# Substitutions in a minibinder against maleylpyruvate isomerase

The binder covers a mostly helical surface of maleylpyruvate isomerase from Actinomycetes: an alanine-rich face of the N-terminal helix, the start of a later helix, and a neighboring loop that leads into a strand. The binder is a helical miniprotein of 94 residues. All structures and binding outcomes reported here come from computation, and none has been measured.

Target sequence: MAIHSERAVATAWLCALDDATSRLLGAAAALGEGDARRPSLLPGWSRAHVLTHLARGADSRVRLLTAARTGADIPQYTSGQDREREIAHGANRPLAAIRADLAASAARLRRAVLAHPADRWDRYVRWLGGVHRPARAVLPSRLRELEIHHVDLAVAYTPRHWAPSFVHQELADTAAALRRGGALADLLLHATDTGQRLPLGRRPLRTVRATSPTLLMWLAGRPTATTLHVHPPGPLPAPPAWR

Starting design: MDVKDAFYMLFFILASSEEFSELAEDALELLMSFKSGDFRSALSNDSFFSKLRRASSSSSDIRQALRNLARAFKEEGNTEAADAIYRRFGLRPD

A model of the two together, with the target as the first chain:
């Protein structure tokens, strides 16, 4: 069951990743050098920081796939501090170097996914923070980084541009993580555009209604353009730190 | 949402389910064709249809994804496909 299914699932993820990568590279190609130095939506980070982060994120996922393929204990990053230093240093490079790095690192990840043995996707590897998760989680995690940080670039790409399938899957994954952690357990999420309903606990007492992109932006700790509707009425709690 | 997007949503729901992940390969074959009419062909496949109908009876997420797909077909003017989905899966429009 697993080998042919795993190849089919990886192929479908690659299609989504190729589309998201192409859009991001196009956005980076449209920037001028001065544009790259201006702030992103992430506090303290310029657009150059966001692009550098995405490049380092691609290579970090290549390392996770290598760990799964070989059985070696290869960390996603040496440390959180080294990750921050690499991003800060890389952001100072000329934009042309950052764009080349972004394209090359994305290509390395794509090749690693295509070459990954079908029977190694279920191997557990050590993610940032010491959490062990299967290697196949690289695929949704990369798409998440591409789509969320494309919005963070503060260009003409907004949550309205997200593919509905990305938002649907990402909401489901986020809800599952929240259920495991017990955060927001009294809430049911209701995406008004897709009909998706996601209880965050066993007996939710309140429903949060919004379009699926608005729900995702709220859960990601980003400002939303529209109001979320809470029923019965009450304050909207702050979500936990987004991953 | 167009038919392709609705079908991607159905695919990823199936692929992320521990219980129904084996249906994802069949659904992917349809998706890779990128043909909106090929969904009717999939529904004619007794094995796939039976598995998908059983999955839909035990999963509200799958039922909602099928309603979204039917709505996408209707918005593209393919009311035959939309009605086939509602009828074959025992669903009502929402």
């Amino acid at each position: 069951m697993a080998i042919h299914s795993e190849r089919a699932v990886a192929t479908a993820w690659l299609c989504a990743l190729d589309d998201a990568t192409s859009r991001l590279l196009g956005a980076a190609a449209a920037l001028g050098e001065g544009d790259a130095r201006r702030p992103s939506l992430l506090p303290g980070w310029s657009r150059a920081h966001v692009l550098t982060h995405l490049a380092r994120g691609a290579d970090s996922r290549v390392r996770l796939l290598t760990a799964a393929r070989t059985g070696a204990d290869i960390p996603q990053y040496t440390s959180g501090q080294d990750r921050e230093r690499e991003i800060a240093h890389g952001a100072n490079r000329p934009l042309a170097a950052i764009r080349a790095d972004l394209a090359a690192s994305a290509a390395r990840l794509r090749r690693a996914v295509l070459a990954h043995p079908a029977d190694r996707w279920d191997r557990y590897v050590r993610w940032l923070g010491g959490v062990h998760r299967p290697a196949r989680a690289v695929l949704p995690s990369r798409l998440r980084e591409l789509e969320i940080h494309h919005v963070d670039l503060a260009v003409a790409y907004t949550p309205r541009h997200w593919a509905p399938s990305f938002v649907h899957q990402e909401l489901a994954d986020t809800a599952a993580a929240l259920r495991r952690g017990g955060a927001l357990a009294d809430l049911l999420l209701h995406a008004t555009d897709t009909g998706q309903r996601l209880p965050l606990g066993r007996r939710p007492l309140r429903t949060v209604r919004a379009t699926s992109p608005t729900l995702l932006m709220w859960l990601a700790g980003r400002p939303t353009a529209t109001t979320l509707h809470v029923h019965p009425p009450g304050p909207l709690p702050a979500p936990p730190a987004w991953r | 949402m167009d038919v392709k997007d609705a079908f991607y949503m159905l695919f990823f729901i199936l692929a992320s389910s521990e219980e129904f992940s084996e249906l994802a390969e069949d659904a992917l074959e349809l998706l890779m064709s990128f043909k909106s009419g090929d969904f009717r062909s999939a529904l004619s496949n007794d094995s796939f249809f039976s598995k998908l109908r059983r999955a839909s009876s035990s999963s509200s997420d799958i039922r909602q994804a099928l309603r979204n797909l039917a709505r996408a077909f209707k918005e593209e003017g393919n009311t035959e496909a939309a009605d086939a989905i509602y009828r074959r899966f025992g669903l009502r429009p929402d």

In the starting design, binder F11 and F12 in helix 1 and E25, L28 and M32 in helix 2 lie along the target's N-terminal helix. Binder M1, D5, M9 and I13 meet the target between P164 and H168, while Q64 and N68 in helix 5 reach target G195 and T194. Each variant is made from, and compared with, the best design so far, called the parent sequence.

## F11E and E25D

Binder F11 in helix 1 rests on target A12, and E25 in helix 2 lies against target H4 and A8. Replacing them with glutamate and aspartate, respectively, is expected to reduce affinity. The variant has no reliably modelled binding position. A charge beside the alanine methyl group may be unfavorable, but its effect cannot be separated from that of shortening residue 25.

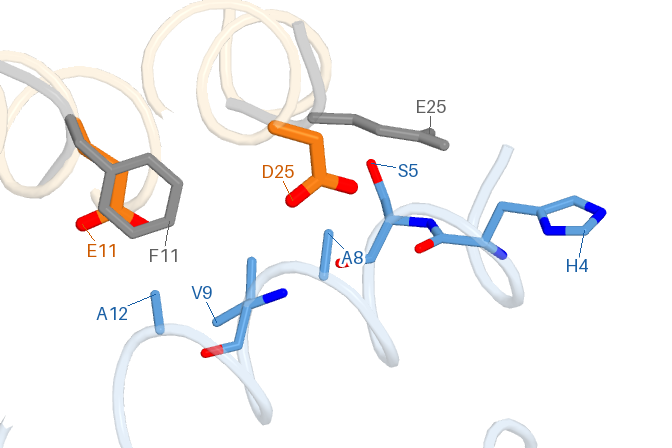
F11E and E25D overlaid on the parent's pose, with old side chains in gray, new ones in orange, and target H4, S5, A8, V9 and A12 in blue. These views use one predicted model apiece and draw its polar contacts as dashes; some don't hold up in repeat predictions, and the text doesn't count them.

## F12L

Leucine replaces binder F12, whose ring extends from helix 1 onto target A12 and W13. The substitution is predicted to be harmful, and the binder's placement becomes uncertain. Leucine is also hydrophobic, so the site probably depends on the size or flat shape of the phenyl ring.

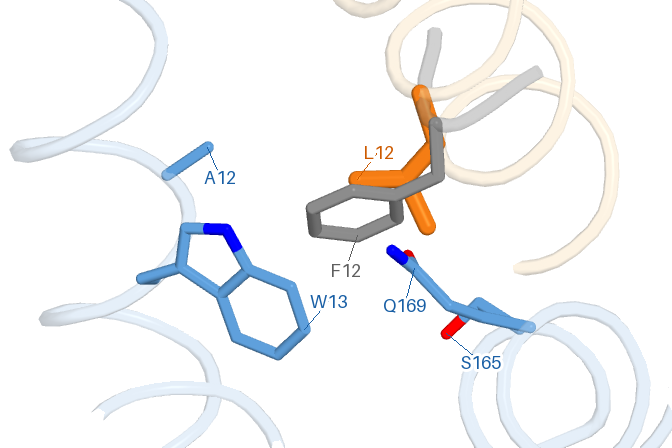
F12L with target A12, W13, S165 and Q169.

## Q64S

Binder Q64 in helix 5, which lies over target G195, is shortened to serine. This is expected to reduce affinity, and no dependable complex emerges. Glycine leaves the target's backbone accessible, and serine may be too short to cover it as glutamine does.

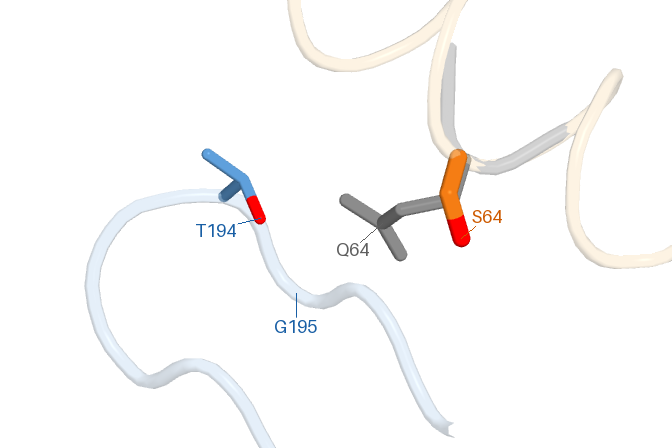
Q64S overlaid on the parent's pose, beside target T194 and G195.

## I13T

In helix 1, binder I13 contacts target H168. Exchanging it for threonine is predicted to be helpful. T13 only grazes H168, while binder Y8 gains a contact with target A12. A smaller, more polar neighbor may suit the histidine or let the helix settle differently. I13T is carried forward in the new parent sequence.

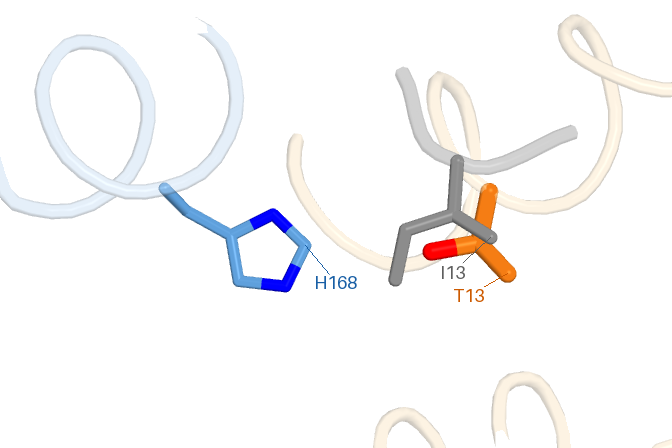
I13T beside target H168.

## E18H and E25R

This variant changes two binder glutamates: E18, in a loop with no persistent target contact, and E25, which in the parent sequence touches and hydrogen-bonds to target H4. Together the substitutions are expected to reduce affinity. Binder H18 makes no stable contact either, R25 only brushes target H4 and A8, and binder Y8 loses its contact with target A12. The missing hydrogen bond is a plausible cause, although neither substitution is tested alone.

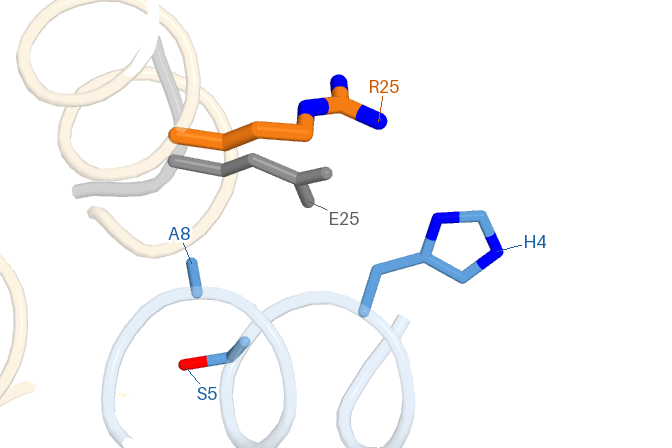
E25R with target H4, S5 and A8.

## K4H

Binder K4 sits early in helix 1 and has no consistent contact with the target. Histidine here is predicted to be harmful. It makes no lasting contact of its own, so direct contacts do not explain the result. Losing a positive charge in the vicinity of target D19 may play a part.

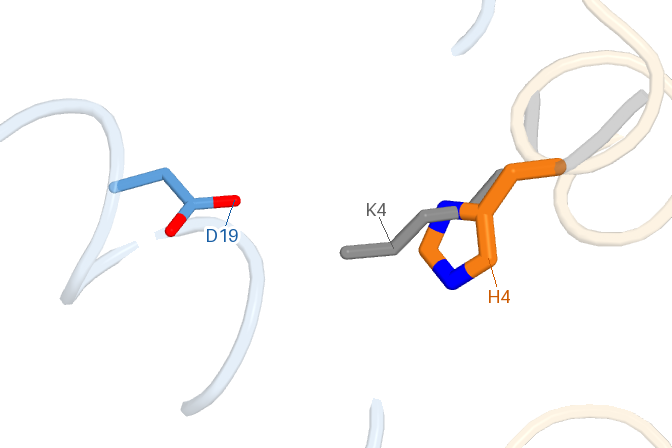
K4H with target D19.

## M32V

Valine takes the place of binder M32, a helix 2 residue that leans on target C15. The change is expected to reduce affinity. V32 no longer holds any target contact, probably because its short, branched side chain lacks methionine's reach. Valine is also generally less favorable in a helix.

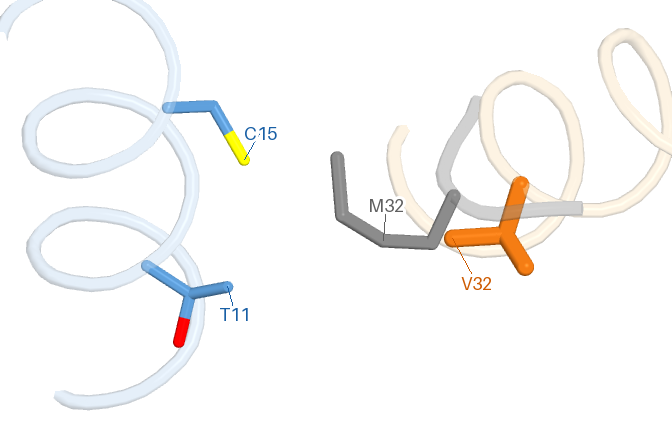
M32V with target T11 and C15.

## F12G

In the parent sequence, binder F12 fits against target A12, W13 and Q169. Removing its side chain is predicted to be very harmful, and the binder can no longer be placed with confidence. Glycine likely leaves a gap where the ring bridges two target helices, and it may also loosen binder helix 1.

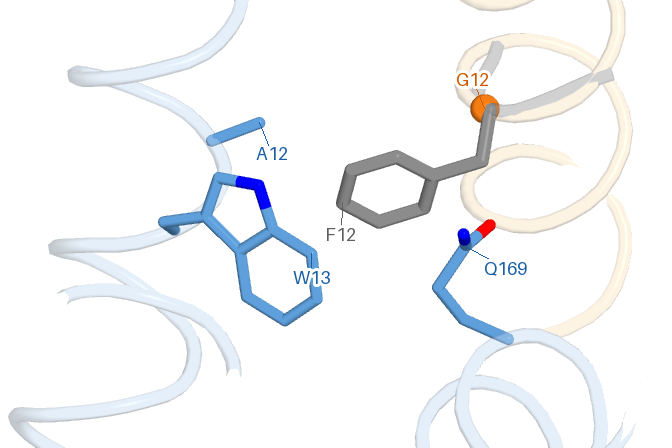
F12G overlaid on the parent's pose, with target A12, W13 and Q169.

## N68L

Binder N68 in helix 5 forms a hydrogen bond with the backbone of target T194. Leucine at this position is expected to reduce affinity. The modelled arrangement of the two chains is unreliable. Leucine is close to asparagine in size but has no hydrogen-bonding side chain, which suggests that the amide matters here.

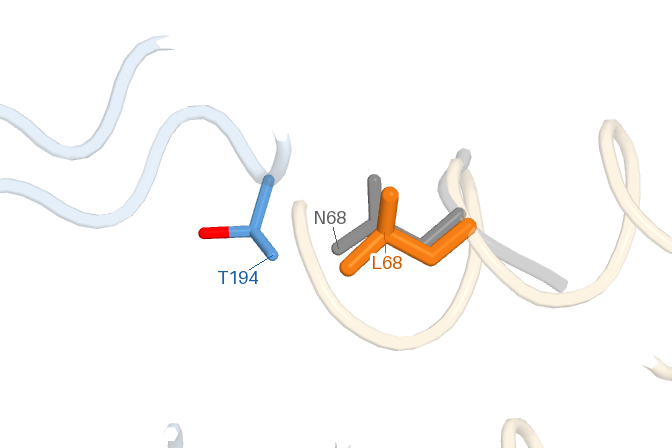
N68L beside target T194.

## D5L

Binder D5, near the start of helix 1, sits against target P164. Its replacement by leucine is expected to reduce affinity sharply, and the variant has no well-defined binding mode. Although proline offers a nonpolar surface, this position may need a polar group for the nearby target backbone or the surrounding water.

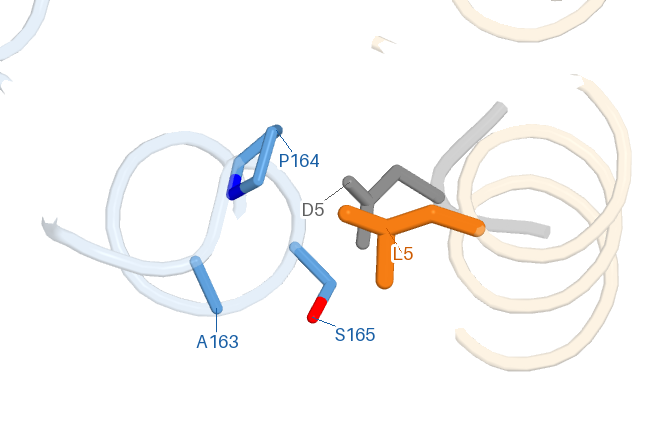
D5L with target A163, P164 and S165.

## M32F and Q64M

Binder M32, on target C15, becomes phenylalanine, and binder Q64, on target G195, becomes methionine. The pair is predicted to be strongly harmful, leaving no trustworthy picture of the interface. The rigid ring may fit poorly beside the cysteine, or the target backbone may miss the glutamine amide. Either substitution, or both, could be responsible.

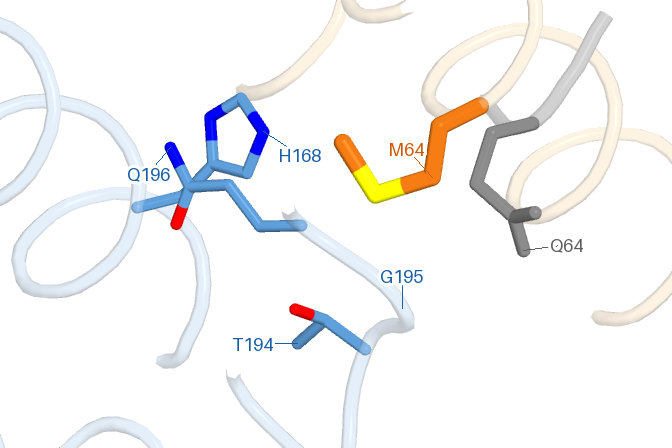
Q64M with target H168, T194, G195 and Q196.

## A15L

Binder A15 in helix 1 makes only glancing contact with target M1 and V9. Enlarging it to leucine is predicted to be harmful. L15 does press against both target residues, and binder K4 gains a salt bridge with target D19. These gains do not account for the outcome, and they show that added contact need not improve a prediction.

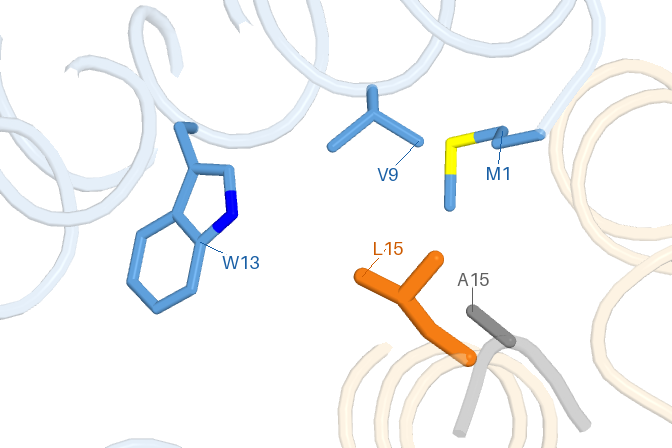
A15L with target M1, V9 and W13.

## R71Q

From helix 5, binder R71 donates a hydrogen bond to the backbone of target D193. Glutamine in its place is expected to reduce affinity greatly, and the docking geometry becomes uncertain. Glutamine can also donate hydrogen bonds, so arginine's length, or its positive charge near an acidic residue, is probably what counts.

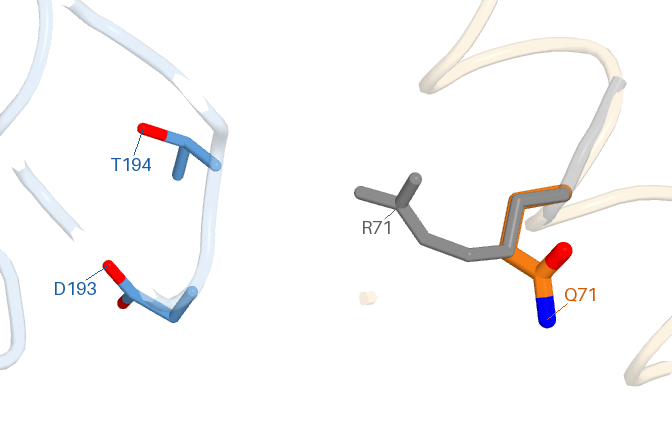
R71Q with target D193 and T194.

## F12Y and Q64G

This variant adds a hydroxyl to binder F12, which contacts target A12, W13 and Q169, and removes the side chain of binder Q64, which covers target G195. The combination is predicted to be very harmful. No convincing complex is obtained, and this variant alone cannot show how much each substitution contributes.

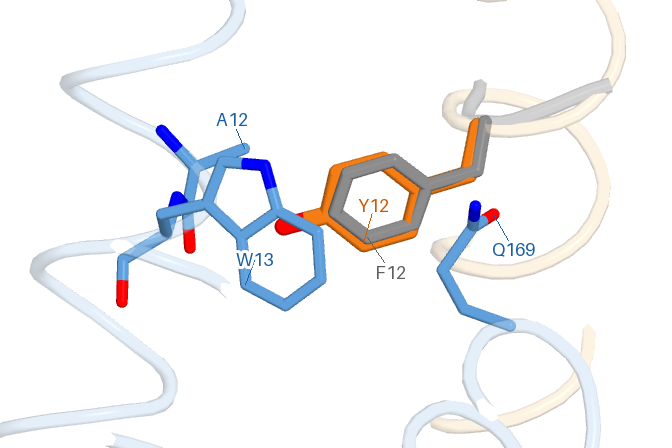
F12Y overlaid on the parent's pose, with target A12, W13 and Q169.

## F12Y

Here tyrosine replaces binder F12 at its site on target A12, W13 and Q169, while binder Q64 is retained. The single substitution is expected to reduce affinity substantially, again without a reliable placement. F12Y is therefore sufficient for a large predicted loss, perhaps because the hydroxyl is crowded or buried without a partner. Together with the leucine and glycine variants, this suggests a site closely fitted to phenylalanine.

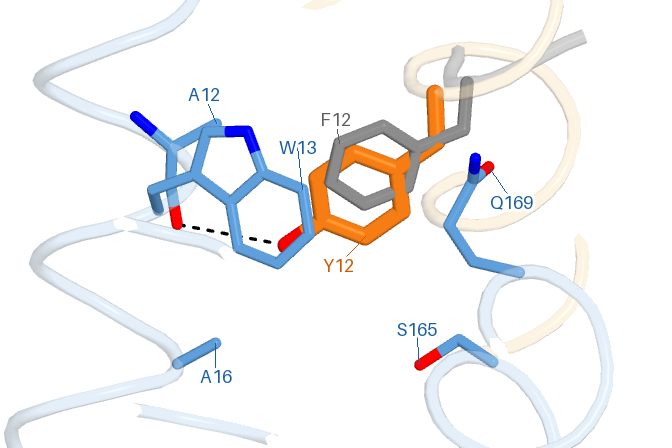
F12Y with target A12, W13, A16, S165 and Q169.

## D5Q

Glutamine replaces binder D5, the helix 1 residue that touches target P164. The substitution is expected to enhance affinity. Q5 lies against target A163 and P164 and hydrogen-bonds to both the backbone and the side chain of target S165. The longer, neutral side chain appears to reach polar partners that aspartate does not engage and leucine cannot satisfy. D5Q joins I13T in the parent sequence.

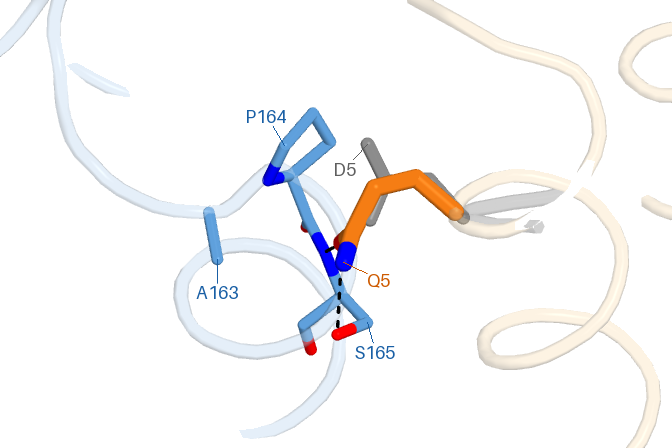
D5Q with target A163, P164 and S165.

## Y8I and S21Y

Binder Y8 in helix 1 rests on target A12 and C15, and S21 in helix 2 just skims target S5. Changing them to isoleucine and tyrosine, respectively, is predicted to be helpful. I8 contacts target C15, A16 and S165, whereas Y21 still has only marginal contact with target S5.

Elsewhere, binder K4 forms a salt bridge with target D19, and binder F20 settles on target S5 and V9. Binder E25, L28 and M32 lose their respective contacts with target S5, A12 and C15. The compact isoleucine may let the binder reseat across the two target helices, but neither substitution can be credited alone. Both are kept.

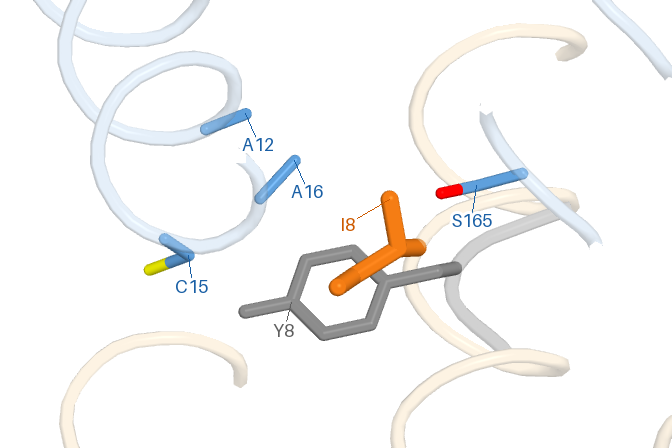
Y8I with target A12, C15, A16 and S165.

## The design with D5Q, Y8I, I13T and S21Y

The best design overall carries these four substitutions. It is expected to have greatly enhanced affinity relative to the starting design, and its interface is modelled with confidence.

Final design: MDVKQAFIMLFFTLASSEEFYELAEDALELLMSFKSGDFRSALSNDSFFSKLRRASSSSSDIRQALRNLARAFKEEGNTEAADAIYRRFGLRPD

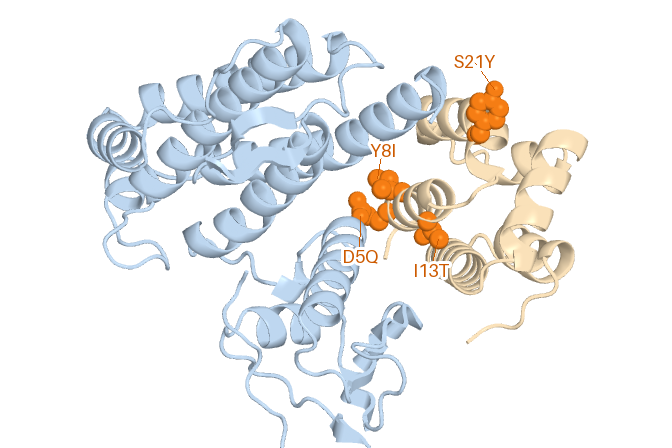
The whole final complex, with the target in pale blue, the binder in pale orange, and side chains that differ from the start as orange spheres.

## What the predictions favor on this target

Along the target's N-terminal helix, the predictions favor closely fitted hydrophobic side chains. The clearest preference is phenylalanine at binder position 12, against target A12, W13 and Q169. Binder I8, F11, F20, L28 and L31 extend the nonpolar surface, and M9 spans target P164, S165, H168 and T194, although their individual contributions are not isolated. Isoleucine at position 8 is supported only in combination with Y21.

Around this core, the predictions favor polar side chains that can reach the target's backbone: binder Q5 at target S165, binder Q64 and N68 at target T194, and binder R71 at target D193. They also prefer threonine to isoleucine at binder position 13, and lysine to histidine at position 4, which pairs with target D19 in the final design.

The changes to avoid in the binder are leucine, glycine or tyrosine at position 12, leucine at the polar positions 5 and 68, and the shorter replacements M32V, Q64S and R71Q. Leucine at position 15 is also disfavored despite its added contacts. Overall, predicted affinity appears to depend more on side-chain shape and well-placed hydrogen bonds than on extra hydrophobic bulk.